Designing a minibinder against type-4 uracil-DNA glycosylase

A tryptophan on a target helix, set among leucines, methionines and charged side chains, marks this site on type-4 uracil-DNA glycosylase from Betaproteobacteria, an enzyme that removes uracil from DNA. The binder is a helical protein of 82 residues. All structures and outcomes here come from computer prediction, and none is measured.

Target sequence: MIRRHLLLKEMGLGPIWRLRDQGDDLDDGSPFAEALTEVETPAPIAPIESAPANSPGSTPSARAPARAPASPPTRIGTPPPRVAPPRVATPQTTAEALPLATARTAHIQQLDWPTLQQEIAGCRACRLCESRKNTVFGVGDPQADWLIVGEAPGGEEDRRGEPFVGPAGKLLDNMLASIGLKRGDNVFIANVLKCRPPQNRDPDPHEVAQCEPFLLRQIELIQPKIIIALGRFAAQSLTKSDARIGSLRGQVHQYHGRPLIITYHPAYLLRNLPDKAKAWEDLCLARQTFQQ

Starting binder: MRVYNEVLERAFDIAMEVAFSNGGKDYEAARREFMRRQRELLERFADRLSDEELRELVEIARAMEDFLFLSEEEEEARRRRR

Co-folded model of the target and the binder:
Amino acid sequence: MIRRHLLLKEMGLGPIWRLRDQGDDLDDGSPFAEALTEVETPAPIAPIESAPANSPGSTPSARAPARAPASPPTRIGTPPPRVAPPRVATPQTTAEALPLATARTAHIQQLDWPTLQQEIAGCRACRLCESRKNTVFGVGDPQADWLIVGEAPGGEEDRRGEPFVGPAGKLLDNMLASIGLKRGDNVFIANVLKCRPPQNRDPDPHEVAQCEPFLLRQIELIQPKIIIALGRFAAQSLTKSDARIGSLRGQVHQYHGRPLIITYHPAYLLRNLPDKAKAWEDLCLARQTFQQ
Amino acid sequence: MRVYNEVLERAFDIAMEVAFSNGGKDYEAARREFMRRQRELLERFADRLSDEELRELVEIARAMEDFLFLSEEEEEARRRRR
């Protein structure tokens, strides 16, 4: 009998859930959490002010001034063509682009775990190194069965050098816990990008191309039994499809013989509650697939 | 088959049913129904579960609640408190 009653009572004490069933119906739903551990009162819990609306980041502006790019002048001042003969660019573009991409990928494919960590920590292969504070290698069990793949570090992740430690990371922890998983316990979490894009802009294709080989090597070294891709960039890296999450989710993909489940990124879900039900479907699919 | 595994599968079924019945307008009613059904499930099987098994199932159900039923405003407030 030891605290079982208290445990079950605590489940019913999502403070608004129980109190609303007991008839405090005119309070129209500022949910809040309160620890009702040892007191068994039917009295309603006073609502607490809800979370502030938008994620503040540092700028709570609901209106991103995606300033329309300043109207270009009617004429772009292209300087008059110089008589510079074009010669070297043609052969250089073909040869250098191909060998460099192959050489970098081949080099990264040879790294062991400690050396991979060192290479990522000091990486300067793309311009994101200029604006990042820290690279974000990933976190968790290097022999995990579950690999969780996101897009890129945010502000808090950049500052701390750890993935998914901001608000999206908190939601991710709840998502993992909802299927009986815990960060660091048979779970590894990584992003496609190891460096934060300035002001959280979308990464450009060159940045992805330079950084993606690190993720692919992490997958080879971890040998996960299942992979969950969070959001479009992770899905694109692992499927090579630019299809939307809505068309990619709901099925078991494969990455080099490993099951791959695609779902929404937690940052998207923070702004779109109805899609949490779809993400729940995807997590259940992942759990069922893992049990096979 | 252990009782724990059967109860866990039923807990997932409850979450699936309630998450899809949440039309986005009556989120608090869906949350109440979810927790009510989860509590009733665990009460029915409590005598056949160990203390640790019961604790784990409670924790999983709470994580489902925190994932599925927090409003955007609640999630944003949680972010601001960091």

At the outset, the binder's first and third helices meet around target Trp280, while its second and third lie against target Leu7, Leu8 and Met11. Each trial makes substitutions in the binder and is compared with the reference, the best design so far.

1. Q: Tighter or looser predicted binding after S71N?
A: Neither, really. This loop position only grazes target Leu273, whether as serine or asparagine, so exchanging small polar side chains adds little. Binder Leu54 slips off target Leu7, and the starting design remains the reference.

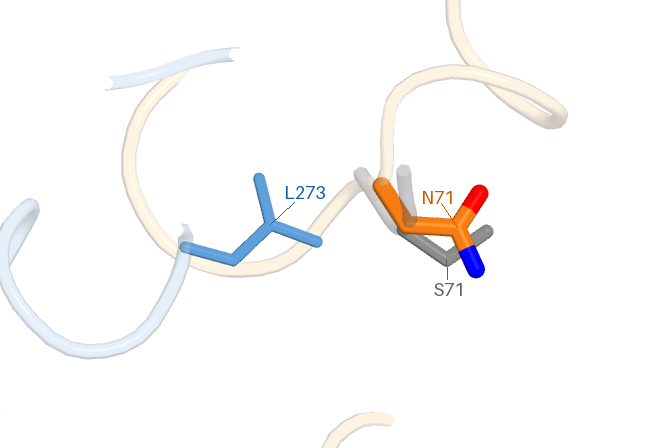
S71N beside target Leu273, with the old binder overlaid on the new pose; close-ups show old side chains in gray, new ones in orange and target residues in blue. Only one of the repeated predictions is pictured each time, with dashes for its possible hydrogen bonds; the discussion ignores those that don't recur across predictions.

2. Q: Is the R32Y variant expected to bind less or more avidly than the reference?
A: About equally avidly. Neither arginine nor tyrosine finds a lasting partner from this spot on the second helix. The binder resettles, gaining some contacts and losing another, and the substitution is dropped.

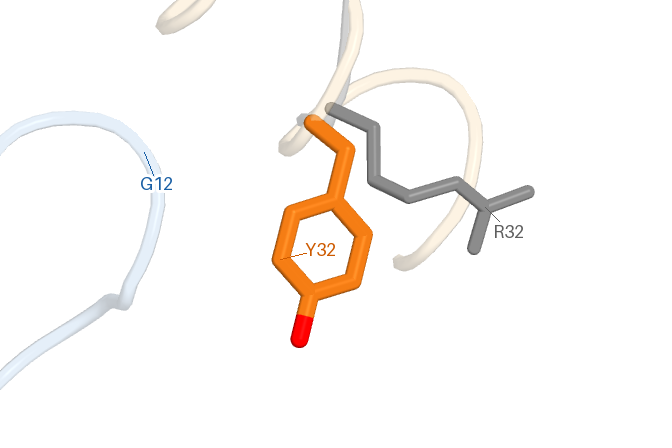
R32Y near target Gly12, with the old binder overlaid.

3. Q: Would E28V give me a better binder than I have now?
A: No, a roughly equivalent one, by prediction. Position 28, also on the second helix, makes no consistent contact before or after, so the hydrophobic valine apparently has nothing to bury against. It is not kept.

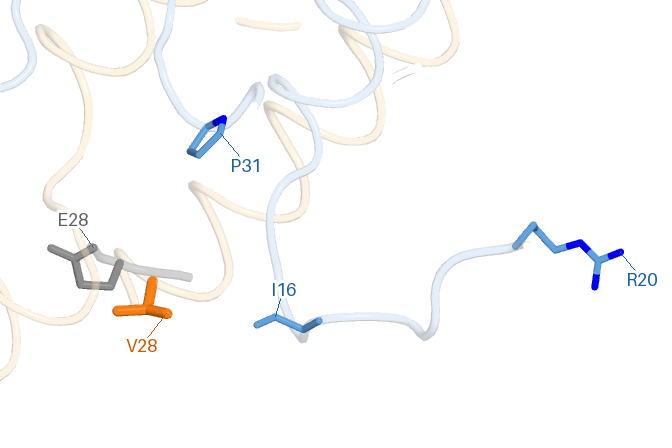
E28V with target Ile16, Arg20 and Pro31.

4. Q: Is the F67V variant worse at binding than the reference?
A: Yes, it is predicted to be far worse. Phe67, on the third helix, fills a pocket lined by target Leu171, Asn174, Met175, Lys276, Ala279, Trp280 and Leu283, and its backbone hydrogen-bonds to Lys276. Valine reaches only Asn174, Met175 and Trp280, and that bond disappears. The short side chain probably leaves much of the pocket empty, so Phe67 stays.

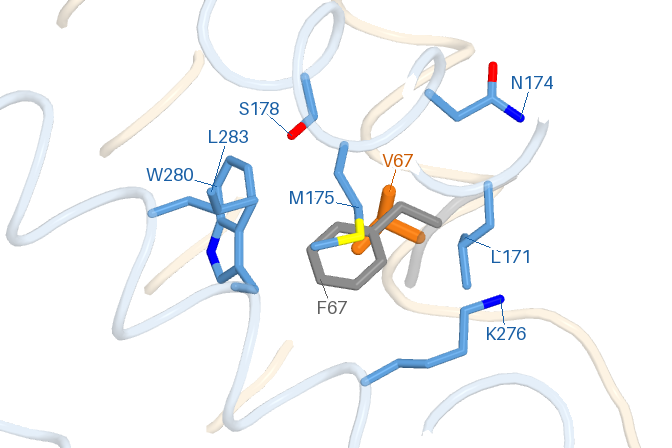
F67V among target Leu171, Asn174, Met175, Lys276, Trp280 and Leu283.

5. Q: Does the R31W+E76R variant hold on to the target more tightly?
A: Seemingly not; its modelled grip loosens. On the second helix, Arg31 skims target Gly14 and Trp17, whereas tryptophan rests against target Ile2 and Leu7. Position 76, on the fourth helix, stays clear either way. Binder Val58 and Arg62 both lose target Met11, which may outweigh the new packing. Neither substitution can be blamed alone, and both are discarded.

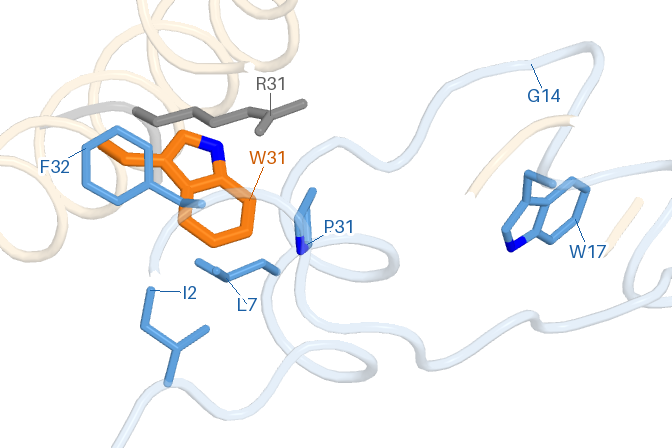
R31W with target Ile2, Leu7, Gly14 and Trp17.

6. Q: Tighter or looser predicted binding after E59R+I60R?
A: Tighter. On the third helix, Ile60 touches only target Gly180. Arg60 keeps that contact, lies along target Ile179 and hydrogen-bonds to its backbone, as suits a long side chain tipped with donors. Position 59 has no regular partner as glutamate or arginine. Arg60 is thus the likelier contributor, although the pair is tested only together and also makes the binder more positive. This variant becomes the reference.

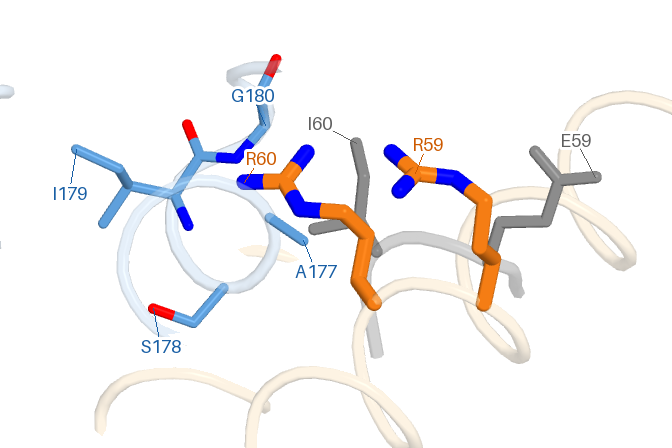
E59R+I60R beside target Ala177, Ser178, Ile179 and Gly180.

7. Q: Is the E75M variant expected to bind less or more avidly than the reference?
A: About equally avidly. Glu75, on the fourth helix, forms a salt bridge with target Lys276, while methionine only brushes that lysine and target Leu270. The bridge seems dispensable, perhaps because water competes for such charges. With nothing gained, Glu75 remains.

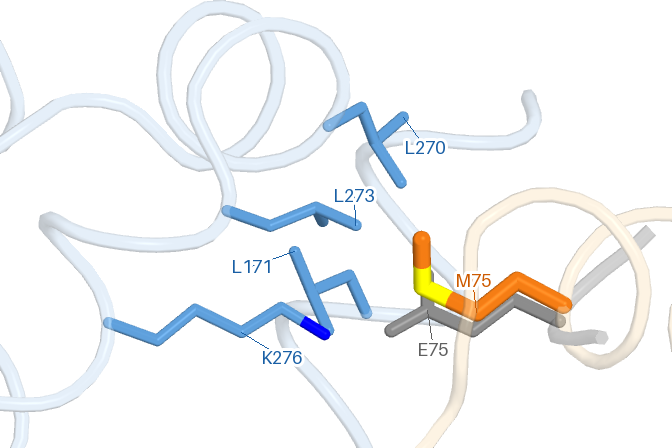
E75M with target Leu171, Leu270, Leu273 and Lys276.

8. Q: Would F67W give me a better binder than I have now?
A: No, a worse one, by prediction. Tryptophan retains phenylalanine's pocket contacts and adds a hydrogen bond to target Ser178. However, the binder shifts: its Arg60 loses the bond to target Ile179, and its Met64 leaves Ser178. The larger ring may fit only by displacing its neighbours. Given the valine result too, phenylalanine looks well sized, and it stays.

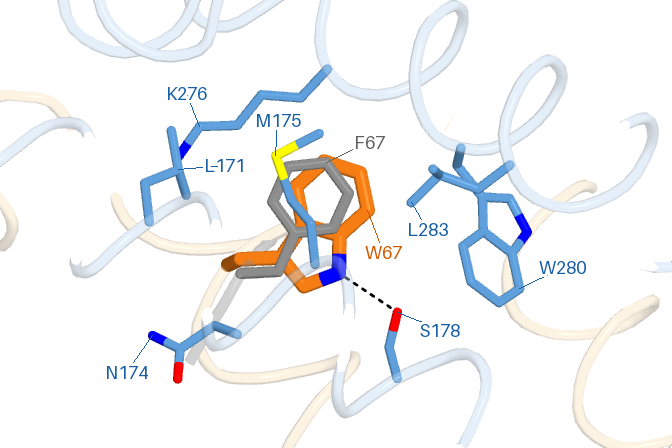
F67W among target Leu171, Met175, Ser178, Lys276, Trp280 and Leu283.

9. Q: Is the F12M variant worse at binding than the reference?
A: No, it is predicted to be better. From the first helix, both side chains lie against target Trp280 and Arg287, so the direct contacts do not explain the gain. Flexible methionine may let the helices seat more comfortably, and binder Arg60 does move its hydrogen bond from the backbone of target Ile179 to that of Ser178. F12M joins E59R+I60R in the reference.

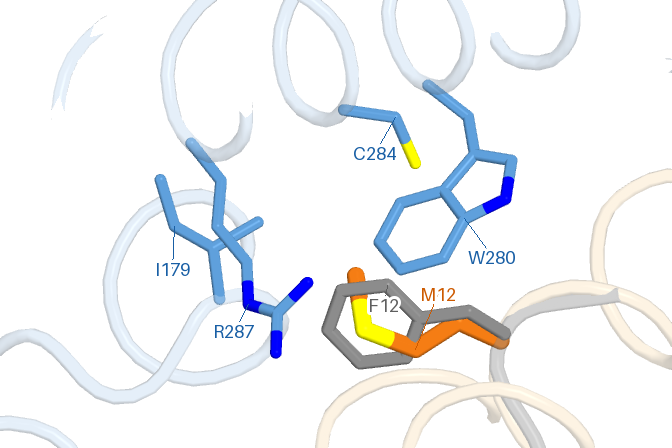
F12M with target Ile179, Trp280, Cys284 and Arg287, with the old binder overlaid.

10. Q: Does the F20R+D66M variant hold on to the target more tightly?
A: Seemingly not; its modelled grip stays similar. On the first helix, Phe20 covers target Ala277, Lys278 and Glu281, and arginine trades that packing for a salt bridge to Glu281. On the third, Met66 meets target Asn174 more fully than aspartate does, while binder Phe67 loses target Leu171. Gains and losses may cancel, and neither substitution is kept.

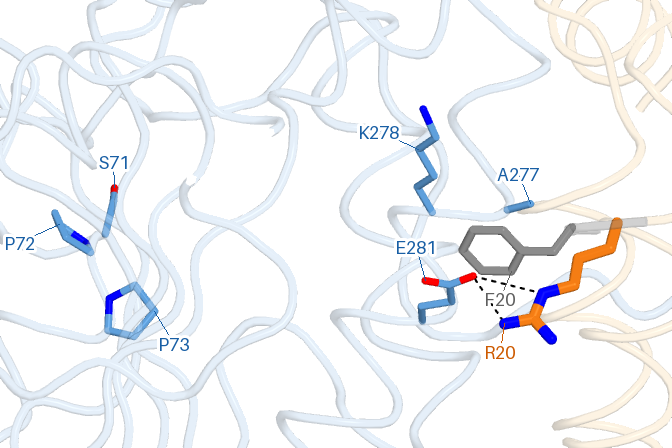
F20R with target Ala277, Lys278 and Glu281.

11. Q: Tighter or looser predicted binding after E6M?
A: Neither, really. This first-helix position does not engage the target as glutamate or methionine, so losing its charge seems to matter little. The reference stands.

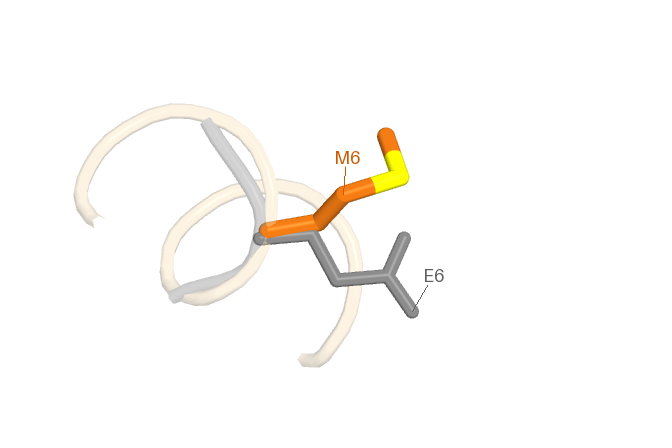
E6M, with the old binder overlaid and no target residue close enough to draw.

12. Q: Is the G24R+E52G variant expected to bind less or more avidly than the reference?
A: About equally avidly. Loop residue Gly24 grazes target Pro274, but arginine there finds no partner, and position 52 on the third helix has none before or after. Binder Lys25 picks up Pro274, while binder Tyr27 loses its hydrogen bond to the backbone of target Leu273, possibly an even exchange. The pair is dropped.

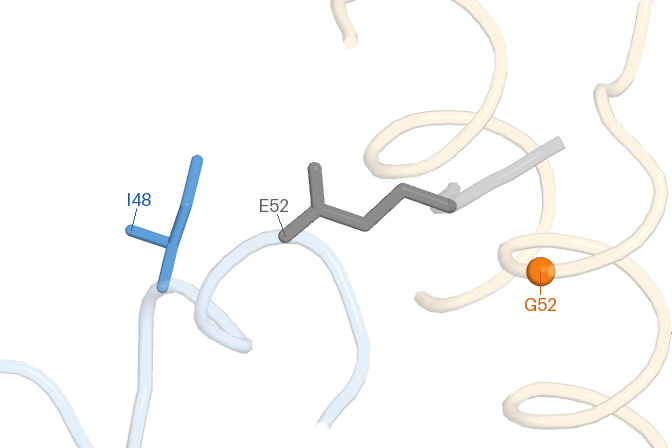
E52G near target Ile48.

13. Q: Would D51W+R55L give me a better binder than I have now?
A: No, a roughly equivalent one, by prediction. Both positions are on the third helix. Asp51 forms a salt bridge with target Arg4, whereas tryptophan lies against Arg4 and target Leu7. Position 55 only skims Leu7 in either form. Packing plausibly makes up for the lost charge pair, but the reference is unchanged.

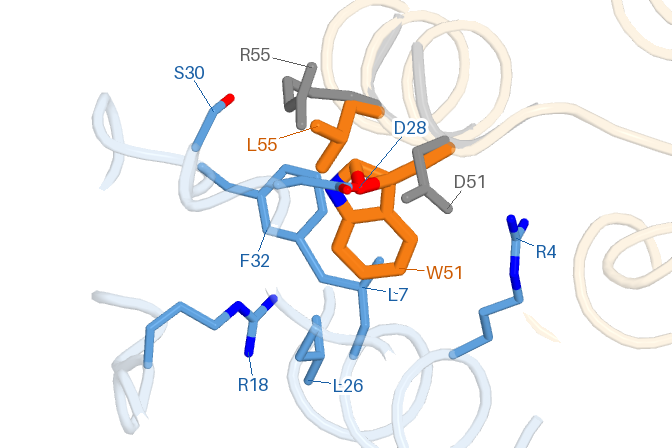
D51W+R55L near target Arg4 and Leu7, with the old binder overlaid.

14. Q: Is the D66M variant worse at binding than the reference?
A: No, it is predicted to be about equivalent. On its own, methionine again makes fuller contact with target Asn174, and binder Arg60 now leans on target Ser178. A polar asparagine probably offers little reward for hydrophobic packing. This suggests that the earlier F20R was also close to neutral. Asp66 stays.

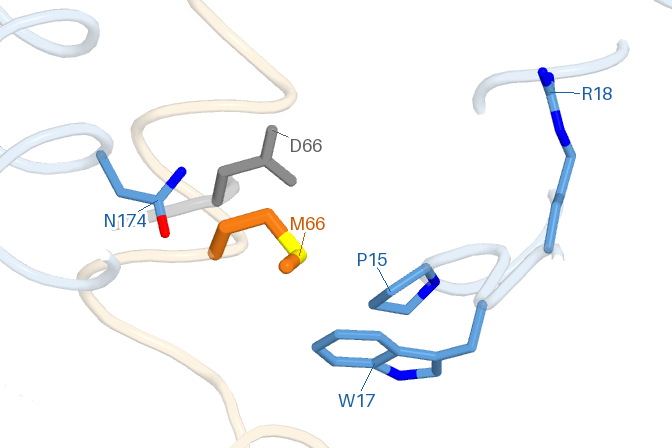
D66M with target Pro15, Trp17, Arg18 and Asn174.

15. Q: Does the M16G variant hold on to the target more tightly?
A: Seemingly not; its modelled grip stays similar. Met16, on the first helix, spans target Trp280, Glu281 and Cys284, while glycine scarcely reaches Trp280. Binder Ala63 and Phe67 also lose target Ser178 and Ala279, respectively. The contacts do not explain why this costs so little. Met16 is retained.

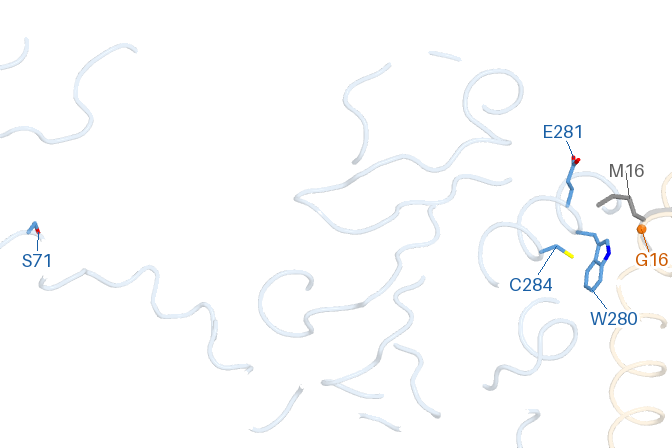
M16G with target Trp280, Glu281 and Cys284.

16. Q: Tighter or looser predicted binding after L42F?
A: Neither, really. On the second helix, Leu42 sits against target Leu8 and Met11. Phenylalanine keeps Met11 and exchanges Leu8 for Leu7, and binder Arg62 regains Met11. This hydrophobic patch appears to accept either side chain, and leucine stays.

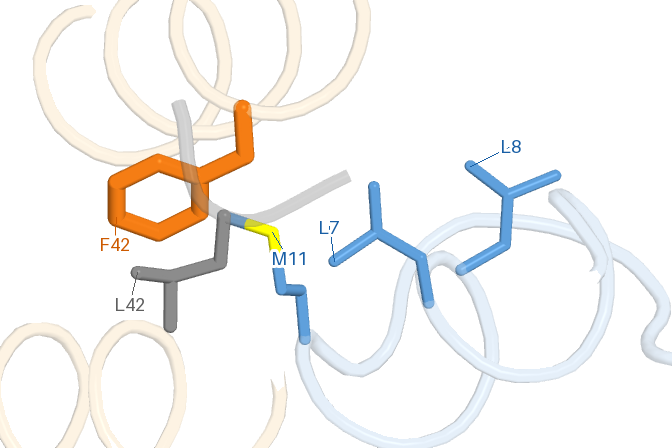
L42F against target Leu7, Leu8 and Met11.

The best design overall carries F12M+E59R+I60R. It is predicted to bind far better than the starting design, and its interface is modelled with confidence.

Final binder: MRVYNEVLERAMDIAMEVAFSNGGKDYEAARREFMRRQRELLERFADRLSDEELRELVRRARAMEDFLFLSEEEEEARRRRR

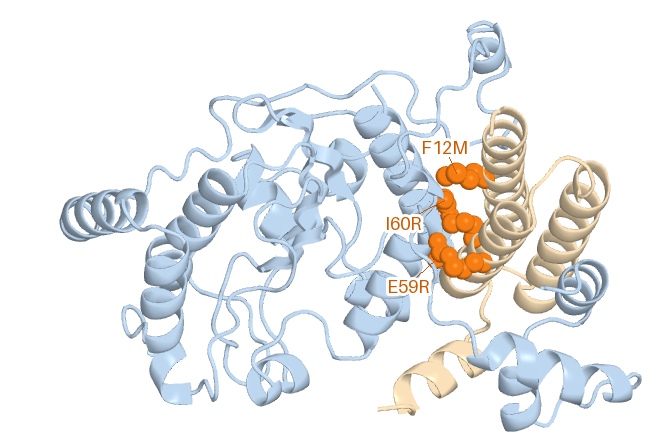
The final complex, with the target in pale blue, the binder in pale orange and side chains that differ from the start as orange spheres.

What does this target want? Above all, the predictions favor phenylalanine at binder position 67, in the pocket around target Met175, Trp280 and Leu283. At binder position 12 they prefer methionine to phenylalanine against target Trp280 and Arg287. They also favor the binder pair Arg59 and Arg60. In the final model, Arg60 bonds to the backbone of target Ser178 and forms a salt bridge with target Glu49, despite lying near the like charge of target Arg287.

Hydrophobic binder residues Met35, Leu42, Leu54 and Val58 cover the second patch, formed by target Leu7, Leu8 and Met11. Binder positions 16, 20, 42, 51, 66 and 75 touch the target but tolerate the replacements tried, and substitutions at the non-contacting positions 6, 28 and 32 bring no predicted gain. The predictions argue against shrinking Phe67 to valine, enlarging it to tryptophan, or introducing R31W+E76R, where new packing comes with lost contacts to target Met11.